# Editing a minibinder against a bacterial DUF1491 family protein

The surface this binder covers, on a bacterial DUF1491 family protein, is a helix lying beside a strand, with hydrophobic side chains in the middle and charged ones around the rim. The binder has 63 residues and meets it with two helices and a loop. All structures and outcomes here come from a structural model, so they are plausible predictions that no experiment has checked.

Target sequence: MRVTSELFVSALVRRIFSENGFAAVTRKGNAEAGAILIVVDRLDGTFDFYSPAPQAFFDDDAGQGDGGRLFEKTLEAVAREAVDKRLESEARMDPDFWVVDIEAEAGNVELPTAEPEHPRNPADDFFRL

Starting binder: GKLTEAEAKRIAREASKALVAELAKKARKEAGGDDPSVGPSDAGMDELMYFQTELLQELQALL

This is the structural model for those sequences.
């Protein structure tokens, strides 16, 4: 079942609070399909930034699961200024996005991520066969 | 302004946690019990998210 951006964000915020954490919606976007950007305060003066993964829109054979929302960490452990500049750039390209701020020590947040699956490195299996 | 970013974040955090607690209390009361594991209703979460966006806009104006 596919969920709207608003429902995804609501469930994420609820989960974070249920784990005794903190999340805040700092920008409300288009409720049905607005892109969801996530800023993680690592609580050490640095931040991670997540943006939608390109493959999250492909649902010909997968109309369920994580609600079709996968993320990619595009900035890791950067200063707040870098996050602010990235958000300004996003706003120039698409003003209908959501921003969710999450506090997570060491950037430990569980998000559905899309890491490109590539063939396993054969060197790891040098005892092959 | 008179407000630092750190103070604004603290205010937003404390206000959000207080609202979550109140929304959970309302949900427990509407369920006819006092089960502390009952959290905010779906409508309560919508109210929280709206509250957060409005609060953060107000705090940003004070920076």
């Amino acid at each position: 079942m596919r969920v709207t951006s608003e429902l995804f964000v609501s469930a994420l915020v609820r989960r974070i609070f249920s784990e005794n954490g903190f999340a805040a919606v700092t920008r409300k976007g288009n409720a049905e399909a607005g892109a969801i950007l996530i800023v993680v305060d690592r609580l050490d003066g640095t931040f991670d930034f997540y943006s939608p993964a390109p493959q999250a829109f492909f649902d010909d054979d997968a109309g369920q699961g994580d609600g079709g929302r996968l993320f990619e960490k595009t900035l890791e452990a950067v200063a707040r200024e870098a996050v602010d500049k990235r958000l300004e750039s996003e706003a120039r390209m698409d003003p209908d996005f959501w921003v969710v701020d999450i506090e997570a020590e060491a950037g430990n947040v569980e998000l559905p991520t899309a890491e490109p699956e590539h063939p396993r490195n054969p060197a790891d299996d040098f005892f092959r066969l | 302004g008179k407000l630092t970013e750190a103070e604004a974040k603290r205010i937003a955090r404390e206000a959000s946690k207080a609202l979550v607690a109140e929304l959970a209390k309302k949900a427990r009361k509407e369920a006819g019990g006092d089960d502390p594991s009952v959290g905010p209703s779906d409508a309560g979460m919508d109210e929280l998210m709206y509250f957060q966006t409005e609060l953060l806009q107000e705090l940003q104006a004070l920076l």

Each variant is built from, and compared with, the parent sequence, meaning the best design so far. Edits are always to the binder.

1. What comes of changing lysine 9 to alanine and leucine 56 to phenylalanine? Predicted binding is about the same, and the parent sequence stays. Position 9 trades a salt bridge with the target's Asp41 for contact with its Thr26, while Phe56 finds no lasting partner. The binder shifts and forms new salt bridges to the target's Arg27 and Arg14, which may offset the losses.

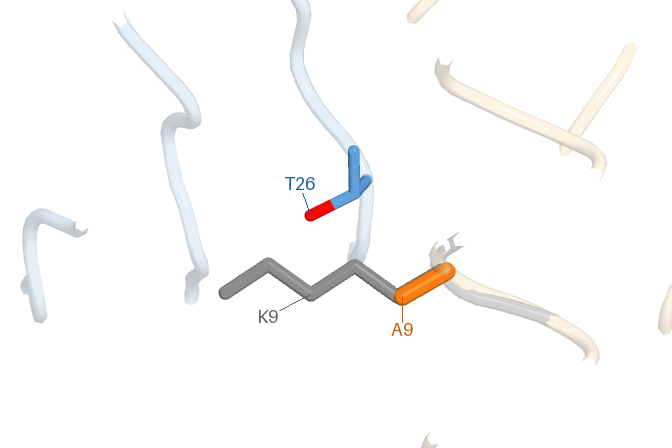
Lysine 9 to alanine near the target's Thr26, with the old binder overlaid on the new placement, the old side chain gray, the new one orange and the target's residues blue. Here and below, any dashes link polar atoms that lie close in one sampled model; only those that persist from model to model count as bonds in the text.

2. How does the binder fare with glutamine 52 to leucine and leucine 56 to valine? It underperforms in silico. Gln52 normally hydrogen-bonds to the target's backbone at Ala23 and Val25, and Leu56 rests on the target's Thr26. The model cannot place this variant reliably, possibly because a leucine side chain cannot make those hydrogen bonds.

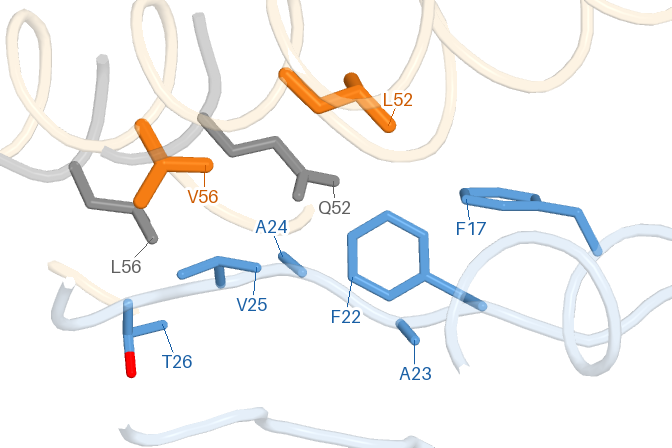
Glutamine 52 to leucine and leucine 56 to valine, beside the target's Phe17 and Phe22 through Thr26.

3. What about arginine 13 to lysine with threonine 53 to proline? This variant is predicted to bind far worse. In the parent sequence, Arg13 pairs with the target's Glu103, and Thr53 lies against the target's Val25 and Lys28. No convincing complex emerges after the edits. Proline is the likelier cause, since it lacks the backbone NH that a helix relies on.

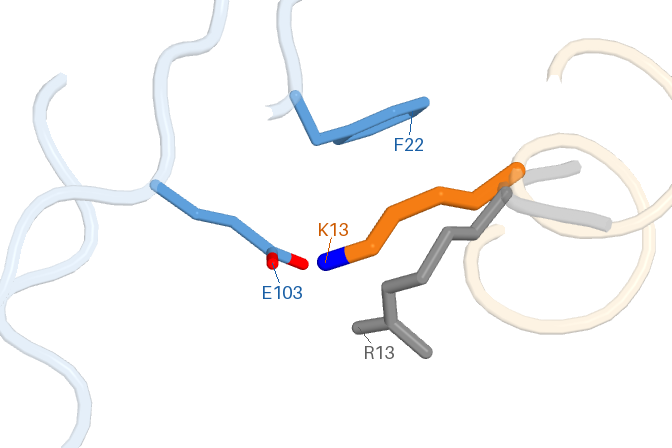
Arginine 13 to lysine near the target's Phe22 and Glu103, with the variant overlaid on the earlier design's placement.

4. What does leucine 56 to tyrosine do? It outperforms by a wide margin in silico and gives a new parent sequence. Tyr56 sits on the target's Thr26, as leucine does, and binder Thr53 now reaches the target's Arg27. A broad ring with a polar tip may cover this part of the strand better, though the contacts alone hardly explain so large a gain.

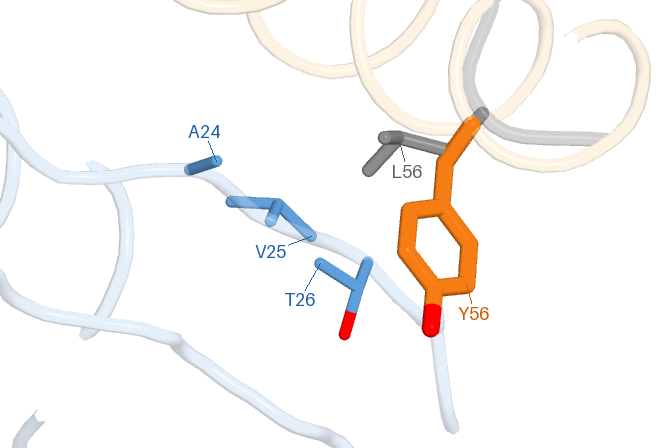
Leucine 56 to tyrosine beside the target's Ala24, Val25 and Thr26.

5. And threonine 53 to tyrosine? Predicted binding is worse, so threonine stays. The backbone hydrogen bond to the target's Val25 survives, as do contacts with its Arg27 and Lys28, but packing against Val25 is lost. Where the two backbones come this close, a small side chain probably fits more easily.

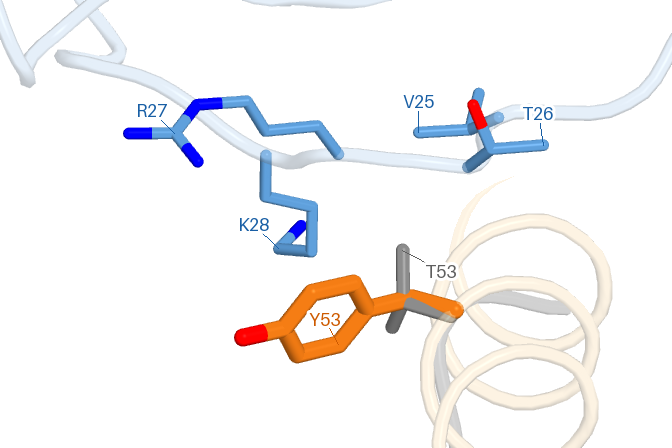
Threonine 53 to tyrosine beside the target's Val25 through Lys28.

6. What happens with methionine 45 to isoleucine and threonine 53 to serine? The variant comes out about level in silico, and neither edit is kept. On the target's helix, Ile45 still touches Arg14 but exchanges Val13 for Ser10. Ser53 retains the backbone hydrogen bond while packing only against the target's Lys28. New contacts from binder Leu48 and Met49 to the target's Phe17 and Trp98, respectively, may compensate.

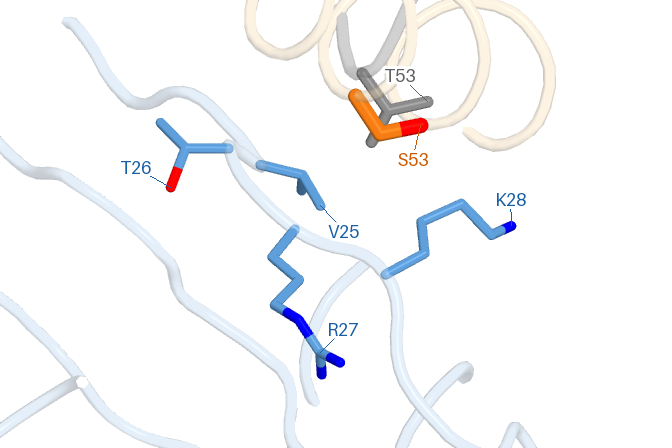
Threonine 53 to serine beside the target's Val25 through Lys28.

7. What does glutamine 52 to leucine do alone? The binder is expected to bind far worse, and the model finds no dependable position for it. Glutamine's amide can both donate and accept hydrogen bonds, which suits the target's backbone at Ala23 and Val25. Leucine is similar in size but can do neither, suggesting that these bonds anchor the second helix.

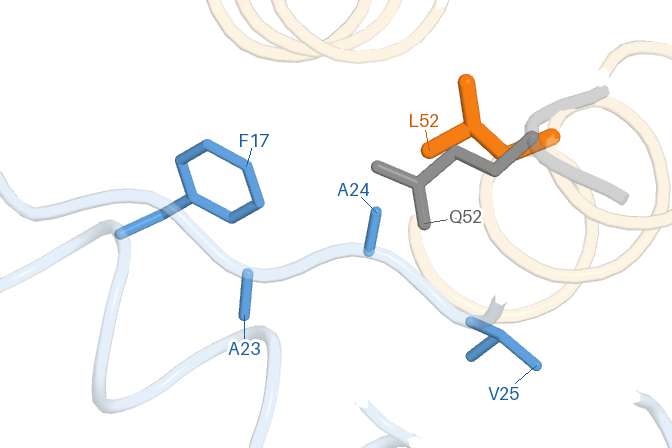
Glutamine 52 to leucine near the target's Phe17, Ala23, Ala24 and Val25.

8. How does methionine 49 to valine compare? It underperforms in silico. Met49 spans Val9 and Ser10 on the target's helix and Val25 on its strand, whereas Val49 no longer reaches Val9. Binder Thr53 also loses the target's Arg27. The junction of helix and strand seems to suit a long, flexible side chain.

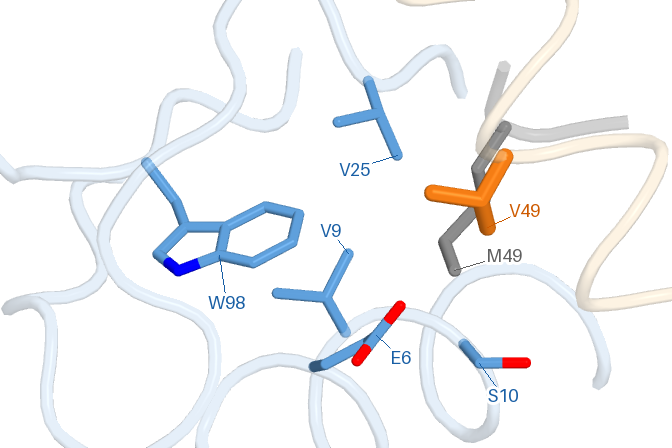
Methionine 49 to valine among the target's Glu6, Val9, Ser10, Val25 and Trp98.

9. What follows from serine 41 to threonine and leucine 48 to glycine? Modelled binding gets worse. The binder shifts, and its loop loses the backbone hydrogen bonds from positions 40 and 41 to the target's Arg14. Leu48 only grazes the target's Val13 and Phe17, and Gly48 just brushes Phe17. Glycine may loosen the helix, but either edit could be responsible.

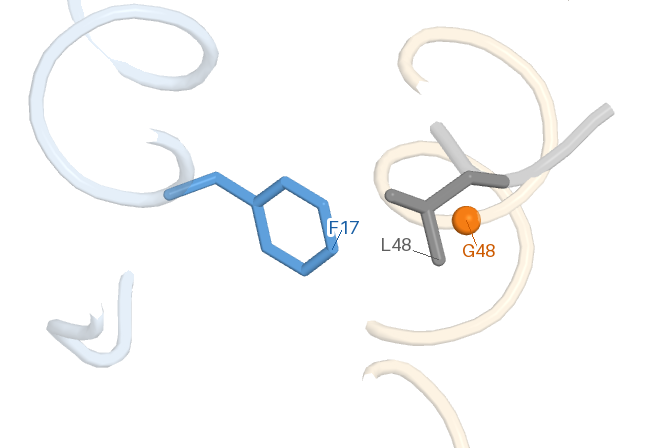
Leucine 48 to glycine near the target's Phe17, with the old binder overlaid on the new placement.

10. What about leucine 48 to isoleucine with tyrosine 56 to leucine? The pair underperforms badly in silico, leaving no trustworthy complex to inspect. In the parent sequence, Leu48 makes only glancing contact, while Tyr56 rests on the target's Thr26. Undoing the edit from variant 4 probably explains much of the drop, though isoleucine may contribute.

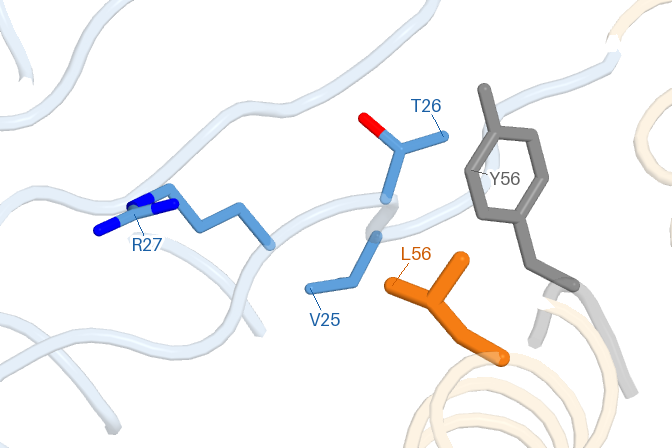
Tyrosine 56 to leucine beside the target's Val25, Thr26 and Arg27.

11. How do lysine 17 to arginine and tyrosine 56 to phenylalanine fare together? The variant is predicted to bind worse. Lys17 hardly meets the target, whereas Arg17 touches the target's Phe22 and pairs with its Glu103. Phe56 still rests on the target's Thr26, so the contacts do not explain the decline. Tyrosine's hydroxyl may matter, but this pair does not isolate it.

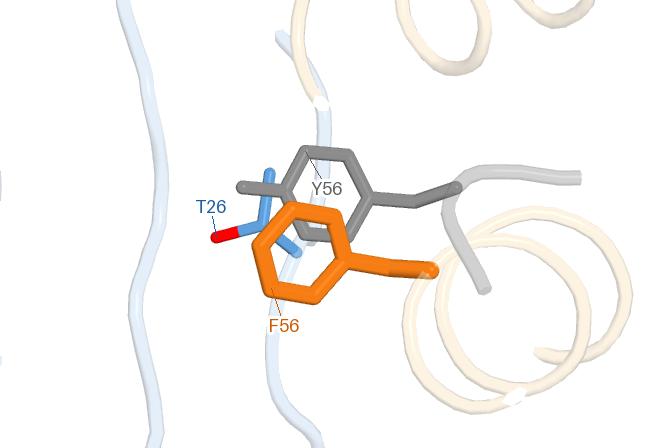
Tyrosine 56 to phenylalanine beside the target's Thr26.

12. What is the effect of arginine 13 to lysine with tyrosine 50 to aspartate? This variant outperforms in silico and becomes the parent sequence. Lys13 keeps arginine's contacts with the target's Phe22 and Glu103. Where Tyr50 has no regular partner, Asp50 forms a salt bridge with the target's Lys28. Binder Thr53 also trades some packing for another hydrogen bond to the target's Val25 backbone. The new charge pair is a plausible reason, though the edits cannot be separated.

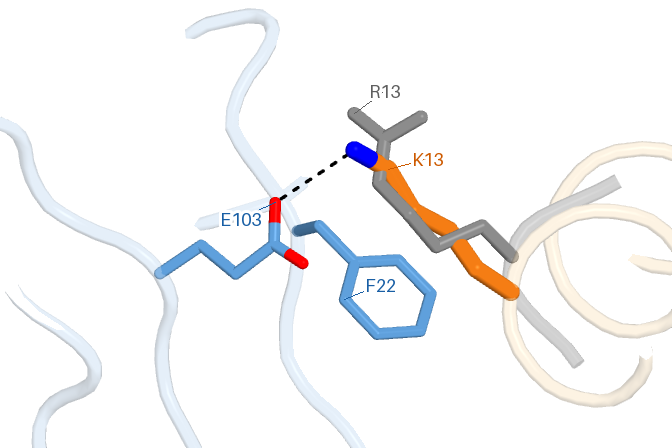
Arginine 13 to lysine beside the target's Phe22 and Glu103.

13. And glutamine 52 to histidine? Predicted binding is far worse, and the binder's placement becomes uncertain. Histidine can form hydrogen bonds, but its rigid ring presumably cannot meet the target's backbone at Ala23 and Val25 as glutamine does. Taken with leucine, this suggests the position needs both polarity and a particular geometry.

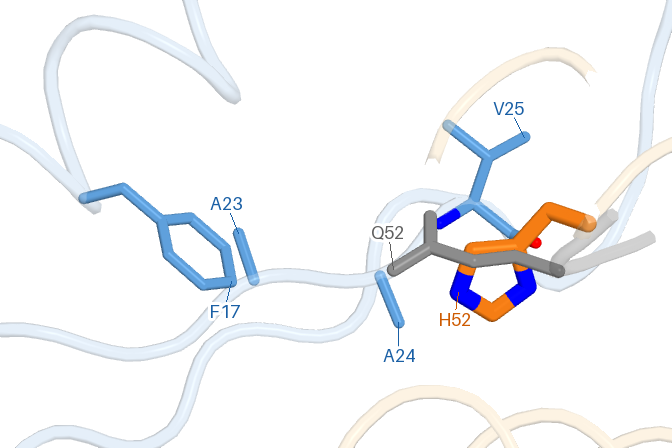
Glutamine 52 to histidine near the target's Phe17, Ala23, Ala24 and Val25.

14. What comes of lysine 17 to tyrosine and valine 20 to tyrosine? The binder is predicted to bind better, and both edits carry forward. Lys17 only skims the target's Phe17 and Phe22, but Tyr17 lies against both and hydrogen-bonds to the target's Gly21 backbone. Tyr20 keeps valine's contact with Phe17, and binder Leu48 joins it. These target rings appear to welcome aromatic cover.

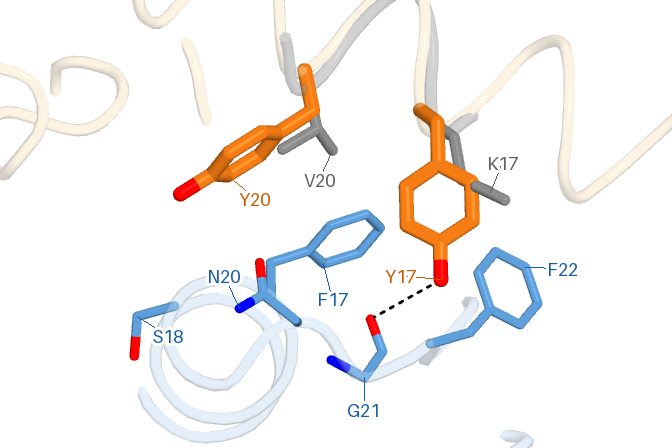
Lysine 17 to tyrosine and valine 20 to tyrosine around the target's Phe17, Gly21 and Phe22.

15. What happens with glutamate 5 to tyrosine and aspartate 42 to tyrosine? Computed binding hardly moves, so the parent sequence stands. Glu5 is only loosely near the target's Arg80, while Tyr5 hydrogen-bonds to the target's Asp41 and touches its Phe47. Position 42 gives up a salt bridge with the target's Arg14 for contact with its Leu7. Gains and losses may cancel.

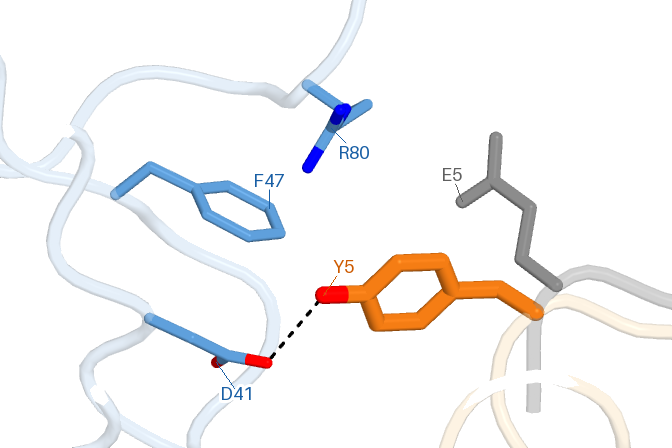
Glutamate 5 to tyrosine near the target's Asp41, Phe47 and Arg80.

16. How about lysine 13 to tryptophan with tyrosine 20 to leucine? In silico, the variant underperforms. Trp13 touches the target's Phe22 but loses the salt bridge to its Glu103. Binder Ser16 and Tyr17 both come off Phe22, perhaps crowded out by the large ring. Leu20 still meets the target's Phe17, and its share of the decline is unknown.

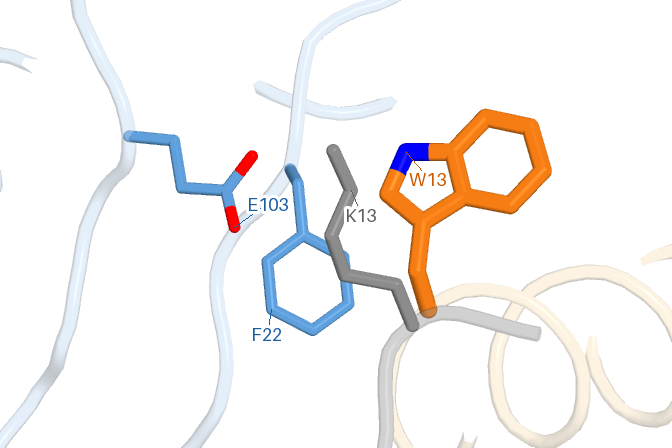
Lysine 13 to tryptophan beside the target's Phe22 and Glu103.

17. What do glutamate 5 to glutamine and alanine 12 to histidine do? Together they outperform the parent sequence in silico, and both are kept. Gln5 hydrogen-bonds to and lies along the target's Arg80, which glutamate scarcely engages despite its opposite charge. His12 extends alanine's faint contact with the target's Phe22 to its Ala24 and Thr26. The hydrogen bond is the more obvious explanation, but either edit may help.

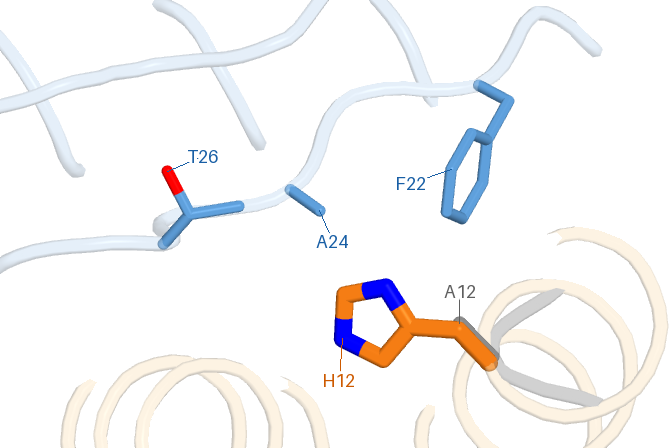
Alanine 12 to histidine near the target's Phe22, Ala24 and Thr26.

Variant 17 is the best design overall and is predicted to bind far better than the start, with a confidently modelled interface. It carries Gln5, His12, Lys13, Tyr17, Tyr20, Asp50 and Tyr56.

Final binder: GKLTQAEAKRIHKEASYALYAELAKKARKEAGGDDPSVGPSDAGMDELMDFQTELYQELQALL

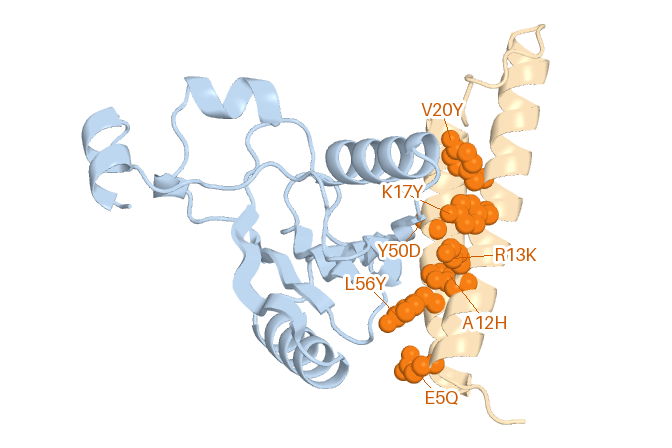
The final complex, with the target pale blue, the binder pale orange and the side chains that differ from the start as orange spheres.

Along the target's strand, the predictions most clearly favor glutamine at binder position 52, bonding to the backbone, and tyrosine at 56, over the target's Thr26. They also prefer a small residue such as threonine at 53 and a long hydrophobic one such as methionine at 49.

With less certainty, because the edits come in pairs, they favor tyrosines at 17 and 20 over the target's phenylalanines. Around the rim they favor complementary polar groups: a positive charge at 13 for the target's Glu103, aspartate at 50 for its Lys28 and glutamine at 5 for its Arg80.

The predictions argue against replacing the binder's Gln52 or Tyr56, shortening its Met49 or putting a large ring at 53. Proline or glycine within the second helix, and tryptophan at 13, are probably also best avoided.